How does a small protein grip a surface that is partly greasy and partly polar? Our target, a YwqJ-like deaminase from Burkholderiales, offers a helix with aromatic and aliphatic side chains, next to a glycine- and arginine-rich stretch where another helix runs into a loop. Burying the first patch releases water, while covering the second means replacing the hydrogen bonds that water supplied. Every structure here is a model and every binding outcome a prediction drawn from it, not a measurement.

Here is the target: MTKNSLTIHQIKAAANEYAISTRDKNTDNRMMSLAISSDAKLKVFAMSGGIAPPDGTVDPTKPYPQYLQLFEPKAPWRSLQVPGPANRPYSVCSEAHIWLELMGRGRNPRHYTLVSFNRLGIIAAPCANCSLWVENAFGAVYKETTSYAGHDRQRP

And here is our 65-residue starting minibinder: VSFESDTPEARALRLRRLLFVAEEVGFSPEAIRRIVERFERESFPTDDEFIRFLIAVVKEERASQ

Computed backbone of the complex, before any changes:
């Protein structure tokens, strides 16, 4: 297990930066996630939502989402009870999309810190579905609030 | 669109991607050999056409297992 050198400032700055830069595309207030490498040089971004677009149409000329679905049989949520506690598919969360993106790029999720946030850049904890698997799948999961105060300062 | 999208360099990168996906999905050496033989018979003017090919061959090999 690799220790993460990321600071809380770096994580929050990245979340805010991506929330601002994508705000015009996120009119539905979709949750967002970043995976940030331990050296902060690589960032992977995803939003929540089903594999099918929100309006139910699919652009058949764009095969990339279907390519990512090839990795779903290996997903960490595949062994979990269906339906999940949030009563929706595990694969709709931005955290699941991040996992698939990393796999599609040949990257190991255990080398990344996961952070999730809303359209305003406010850090959010993983939902009830994703909380069952993200801690075991990623190297670290950044959360603003815990029952243990020291968790807010996991890094300098 | 020109054939620079199916240049020898592009084909090498596409073969590497194909082998990566086949390994991650867990195909046998025999299945990988079949998939590579199909790849060698195909021509891909765009990355989208290659991605569609990749999806199709993976689904077909899974179905045959």

From the binder's first helix, R17 hydrogen-bonds to target Y67 and the G104 backbone, while F20, V21 and E24 together cover target Y67, F71 and G106. The third helix lies along target P63, Q66, Y67 and L70. This design is our first running best.

In the presence of F20N+E24Y, predicted binding is diminished. Both original residues lean on target F71, and the mutant has no reliable placement. Losing the phenyl ring may cost nonpolar contact that the new tyrosine cannot restore.

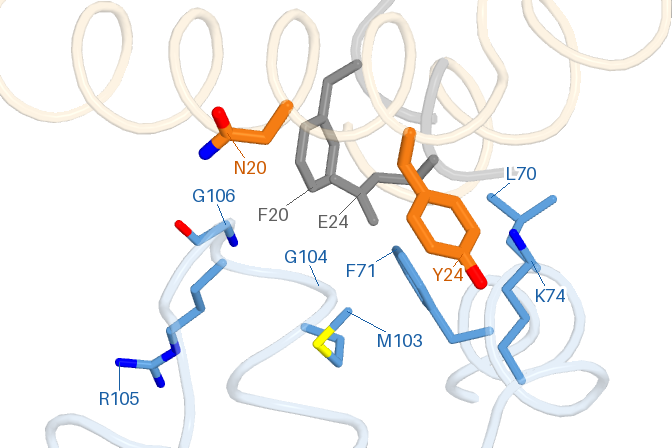
F20N+E24Y near target F71, M103 and G106, with old side chains gray, new ones orange and target residues blue. Only one of the repeated predictions is pictured each time, with dashes for its possible hydrogen bonds; the text counts only contacts that most of the models share.

Swapped into the running best, F20H+V21R+E24D impairs modelled binding. The residues covering target Y67 and F71 become more polar or shorter, plausibly a poor match for aromatic rings, though the resulting complex is uncertain.

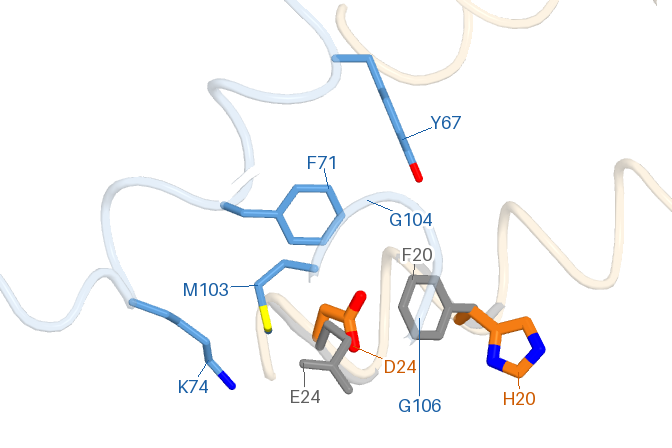
F20H and E24D, overlaid on the earlier pose, near target Y67, F71 and G106.

F3Y+V57T+K59Q seems to enhance predicted affinity greatly, and becomes the running best. Where K59 had no steady partner, Q59 hydrogen-bonds to target Q66 and rests against L70. Positions 3 and 57 make no lasting contact before or after. A neutral amide, able to donate and accept hydrogen bonds, is an attractive explanation, but the three mutations share the credit.

The binder also shifts. F20 and E24 leave target F71, V21 leaves target Y67, and R17 now reaches the target's R105 backbone and G106, close to the like charge of R107.

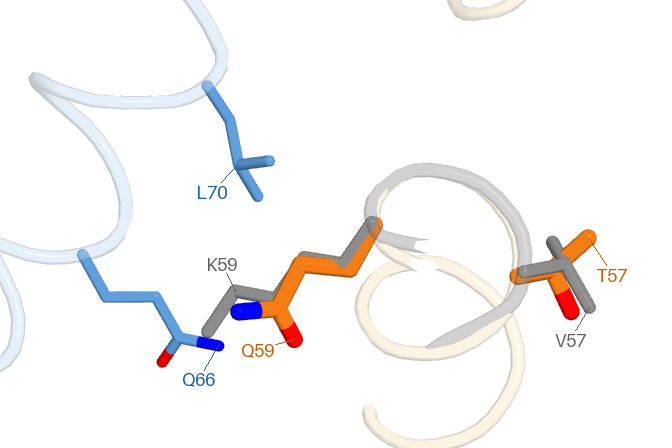
K59Q and V57T with target Q66 and L70, the old binder overlaid on the new pose.

With R17D+D47Q, computed binding falls sharply. R17 donates a hydrogen bond to the target R105 backbone, whereas D47 only grazes target R107. The mutant cannot be placed reliably, perhaps because aspartate is short and cannot donate that bond.

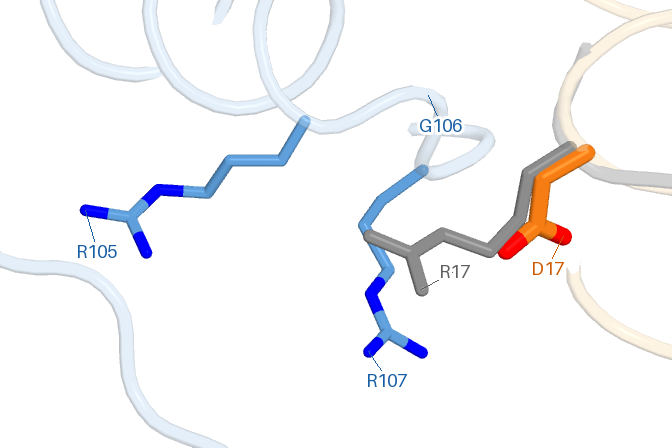
R17D, overlaid on the earlier pose, near target R105, G106 and R107.

Introducing R17E+V25I severely impairs predicted binding. V25 normally touches target F71, and the new contacts are uncertain. You might expect an acid at 17 to suit target R107, but arginine's reach and backbone bond may matter more than its charge.

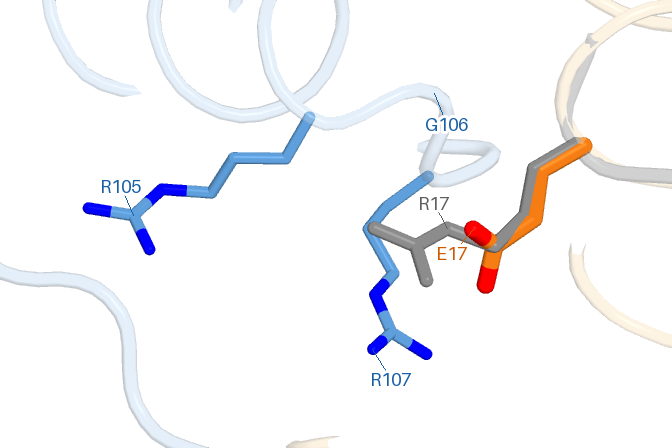
R17E, overlaid on the earlier pose, beside target R105, G106 and R107.

Y3N+D47R is predicted to diminish affinity greatly. Y3 has no steady contact, and D47 sits at the fringe of target R107. An arginine there could repel it, although without a dependable complex we cannot exclude an effect of Y3N.

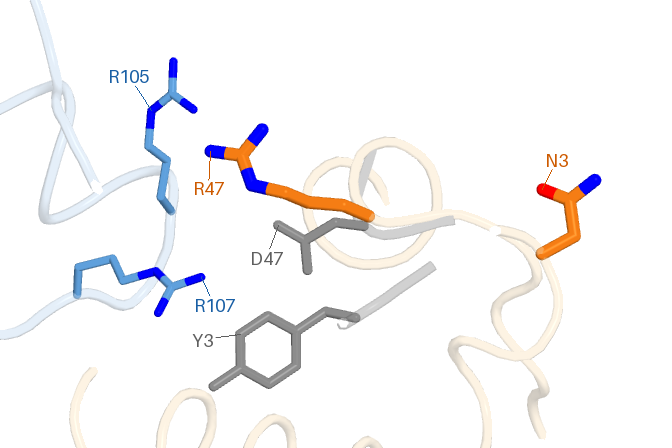
Y3N+D47R, overlaid on the earlier pose, with target R105 and R107.

In the presence of D48A+L54M, modelled binding is much weaker. D48 has no steady partner in this pose, and L54 only brushes target M103 through G106. The mutant's placement is unresolved, and these slight contacts do not explain the loss.

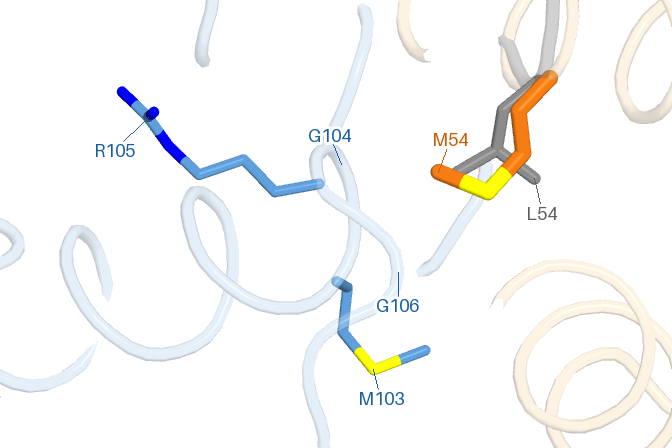
L54M, overlaid on the earlier pose, near target M103 through G106.

Swapped in, E24S+L54F badly impairs computed binding. Serine may be too short to reach target M103 as E24 does, and phenylalanine may crowd the space leucine occupies. No trustworthy arrangement emerges to distinguish these possibilities.

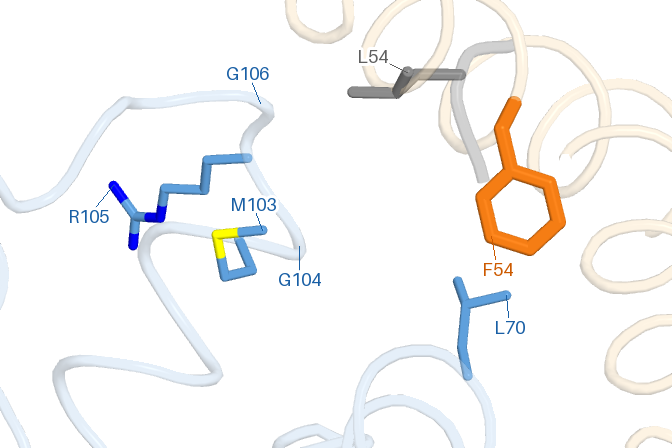
L54F with target L70 and M103 through G106.

R17M+F20W+R62M seems to diminish predicted affinity greatly. Both arginines bond to target backbone, R17 at R105 and R62 at Q69 and L70, and methionine cannot replace those bonds. Tryptophan may also overfill F20's seat against target M103 and R107 through P109, though the new geometry is uncertain.

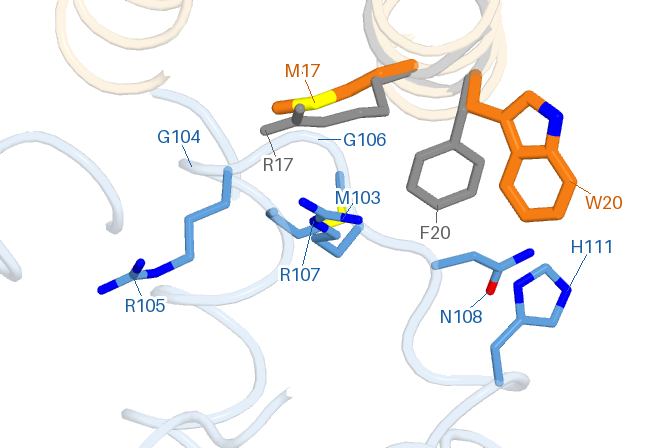
R17M and F20W, overlaid on the earlier pose, near target M103 through N108.

With F20A+E24P, expected binding drops steeply. Both original residues touch target M103, and the mutant finds no convincing position. Alanine removes the ring lying against the target loop, and proline probably disturbs the binder's first helix.

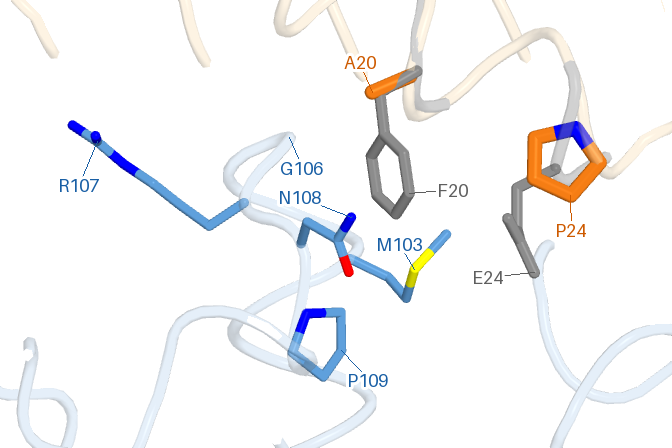
F20A+E24P, overlaid on the earlier pose, near target M103 and G106 through P109.

Placed in the running best, F20Y+Q59W+R62V strongly impairs predicted binding. It replaces the side chains bonding to target Q66 and the Q69 and L70 backbone, and adds a hydroxyl to the ring beside target M103. With no reliable complex, lost hydrogen bonds are only a likely cause.

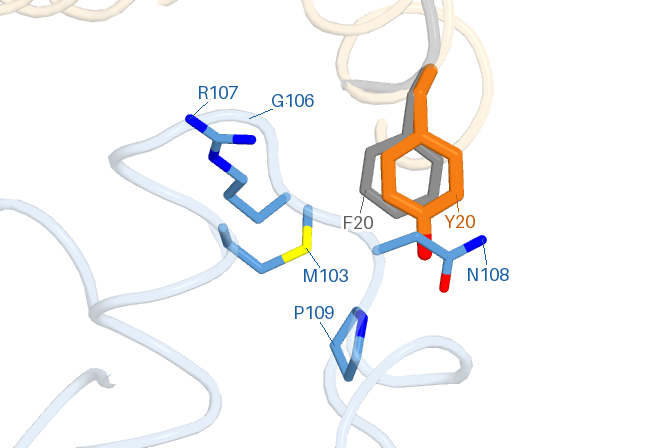
F20Y, overlaid on the earlier pose, near target M103 and G106 through P109.

L13D+T46S is predicted to enhance affinity, and we carry both mutations forward. L13 had no steady contact, but D13 forms a salt bridge with target R107, while position 46 stays unengaged. The bridge is the likelier contributor, and its negative charge may also ease the repulsion between binder R17 and target R107.

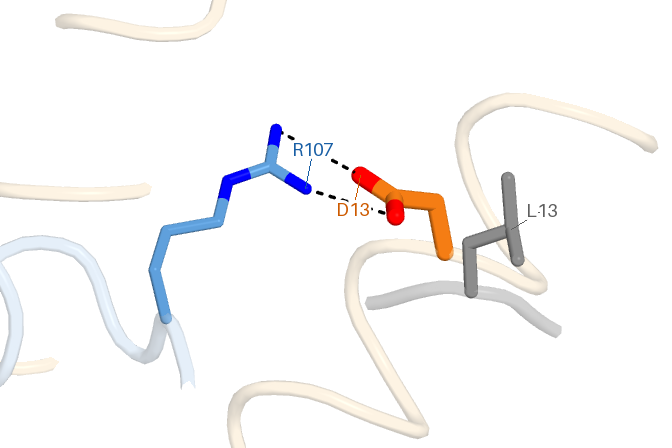
L13D with target R107.

In the presence of V21S+I51D+I55L, modelled binding is greatly diminished. S21 only skims target F71 and G106, where valine sat snugly, and D51 hardly reaches target R105 despite its opposite charge. I55 spanned target Q66, Y67, L70, F71 and G104, whereas L55 meets P63 and Y67. Binder V58 gains target L70, but Q59 loses its bond to target Q66. Together, this suggests a loosened nonpolar center.

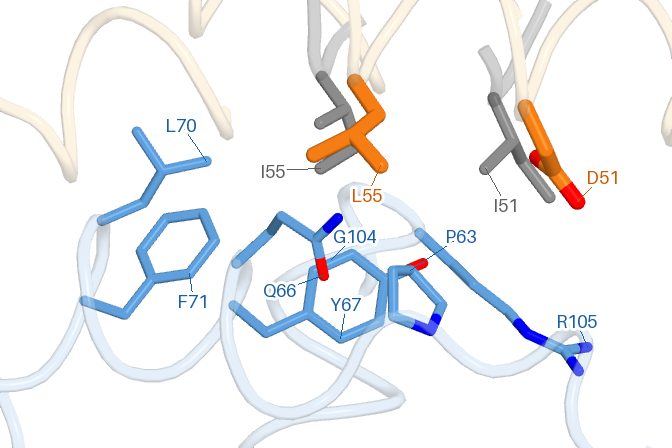
I51D and I55L with target P63, Q66, Y67, L70, F71 and R105.

Swapping in F20V+I51L+I55V severely impairs computed binding. The original residues cover the target loop, R105 and the patch around Y67, and their replacements cannot be confidently located. All remain hydrophobic, so size and shape seem to matter as well.

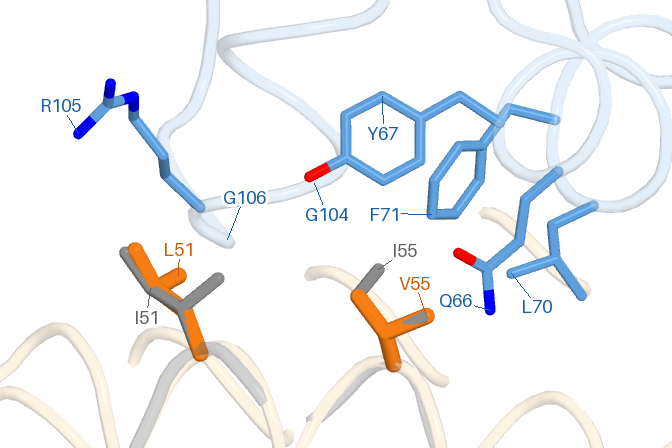
I51L and I55V, overlaid on the earlier pose, near target Y67, L70, F71 and R105.

R17Q+I51T seems to diminish predicted affinity greatly. Q17 still touches target G106 but loses the R105 backbone bond, and T51 only grazes target Y67, G104 and R105. The salt bridge from D13 to target R107 also disappears, suggesting that these interactions support one another.

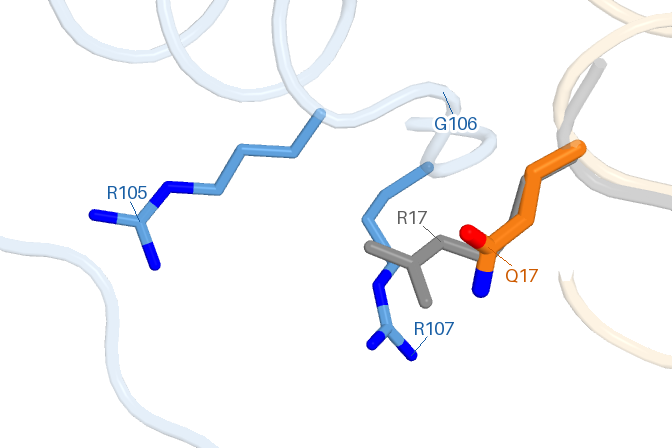
R17Q with target R105, G106 and R107.

With R17E+F20S+E24Q, predicted binding is far weaker. The original trio holds target M103 and R105 through P109. Removing both the hydrogen-bond donor at 17 and the ring at 20 plausibly releases that grip, and no clear bound arrangement remains.

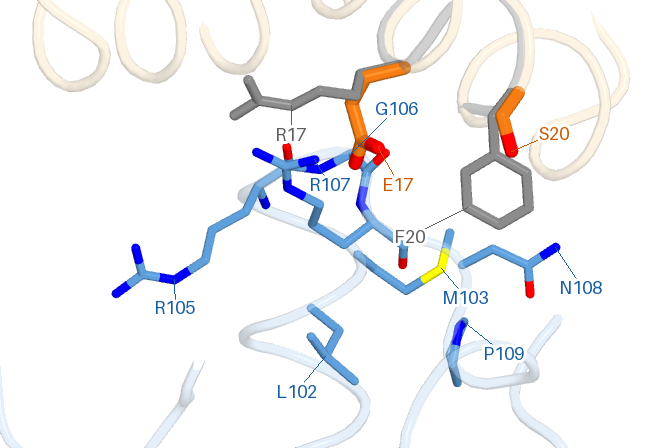
R17E and F20S, overlaid on the earlier pose, near target M103 and R105 through P109.

Swapped into the running best, F50Y+Q59I leaves modelled binding about the same, and is not kept. Position 50 makes no steady contact either way. I59 trades the bond to target Q66 and contact with L70 for packing against Y67. As the binder shifts, I55 leaves target Q66, L70 and F71 for Y64, while E24 gains target F71 and V58 gains target Y67. New packing apparently offsets the losses.

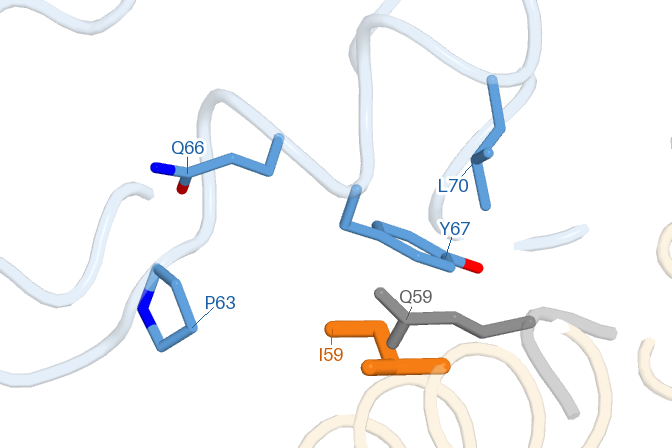
Q59I with target P63, Q66, Y67 and L70.

V1H+S2F+I51Q is expected to diminish affinity. At the binder's loosely engaged tip, H1 brushes target K41 and F2 settles against target L42. Q51 retains contact with target R105, adds G104 and hydrogen-bonds to Y67. These contacts do not explain the decline, though stripping water from an amide may cost more than its bond repays.

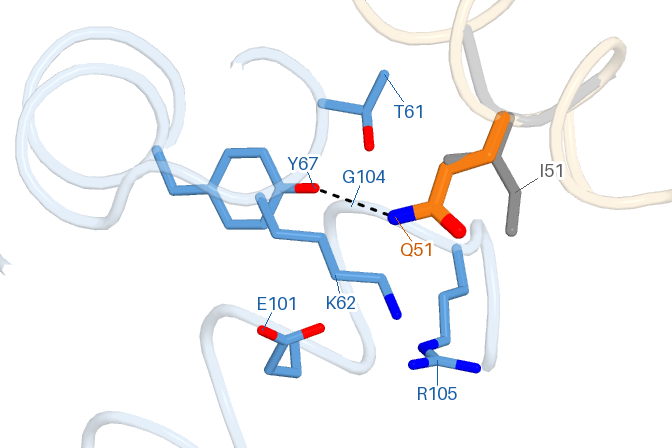
I51Q with target Y67, G104 and R105.

The overall best design carries F3Y+L13D+T46S+V57T+K59Q. Its interface is modelled with confidence, and its predicted binding is far better than the starting design's.

Here is its sequence: VSYESDTPEARADRLRRLLFVAEEVGFSPEAIRRIVERFERESFPSDDEFIRFLIATVQEERASQ

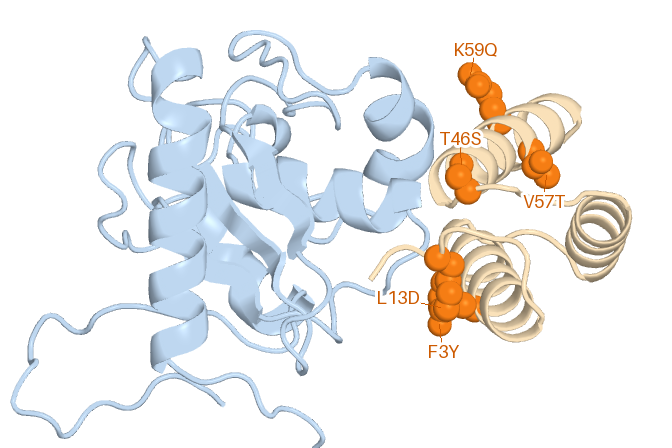
The whole final complex, with the target pale blue, the binder pale orange and side chains that differ from the start as orange spheres.

So what does this target want? On the binder's first helix, the predictions favor an acid at 13 facing target R107, arginine at 17 bonding to the target R105 backbone, and phenylalanine at 20 against target M103 and the following loop. Alongside them, V21 and V25 cover target F71, and E24 rests on target M103.

On the third helix, they favor isoleucine at 51 against target R105 and at 55 across target Y67, L70 and F71, with arginine at 62 bonding to the target Q69 and L70 backbone. Glutamine at 59 pairs with target Q66, although a mutant with isoleucine there fares similarly in a shifted pose.

The predictions disfavor mutants that replace R17, F20 or L54, put polar groups at 21 or 51, or bring a positive charge to 47. Because these mutations come in groups, each individual preference is an inference. The favored pattern is a closely fitted nonpolar center, edged by hydrogen bonds and a well-placed salt bridge.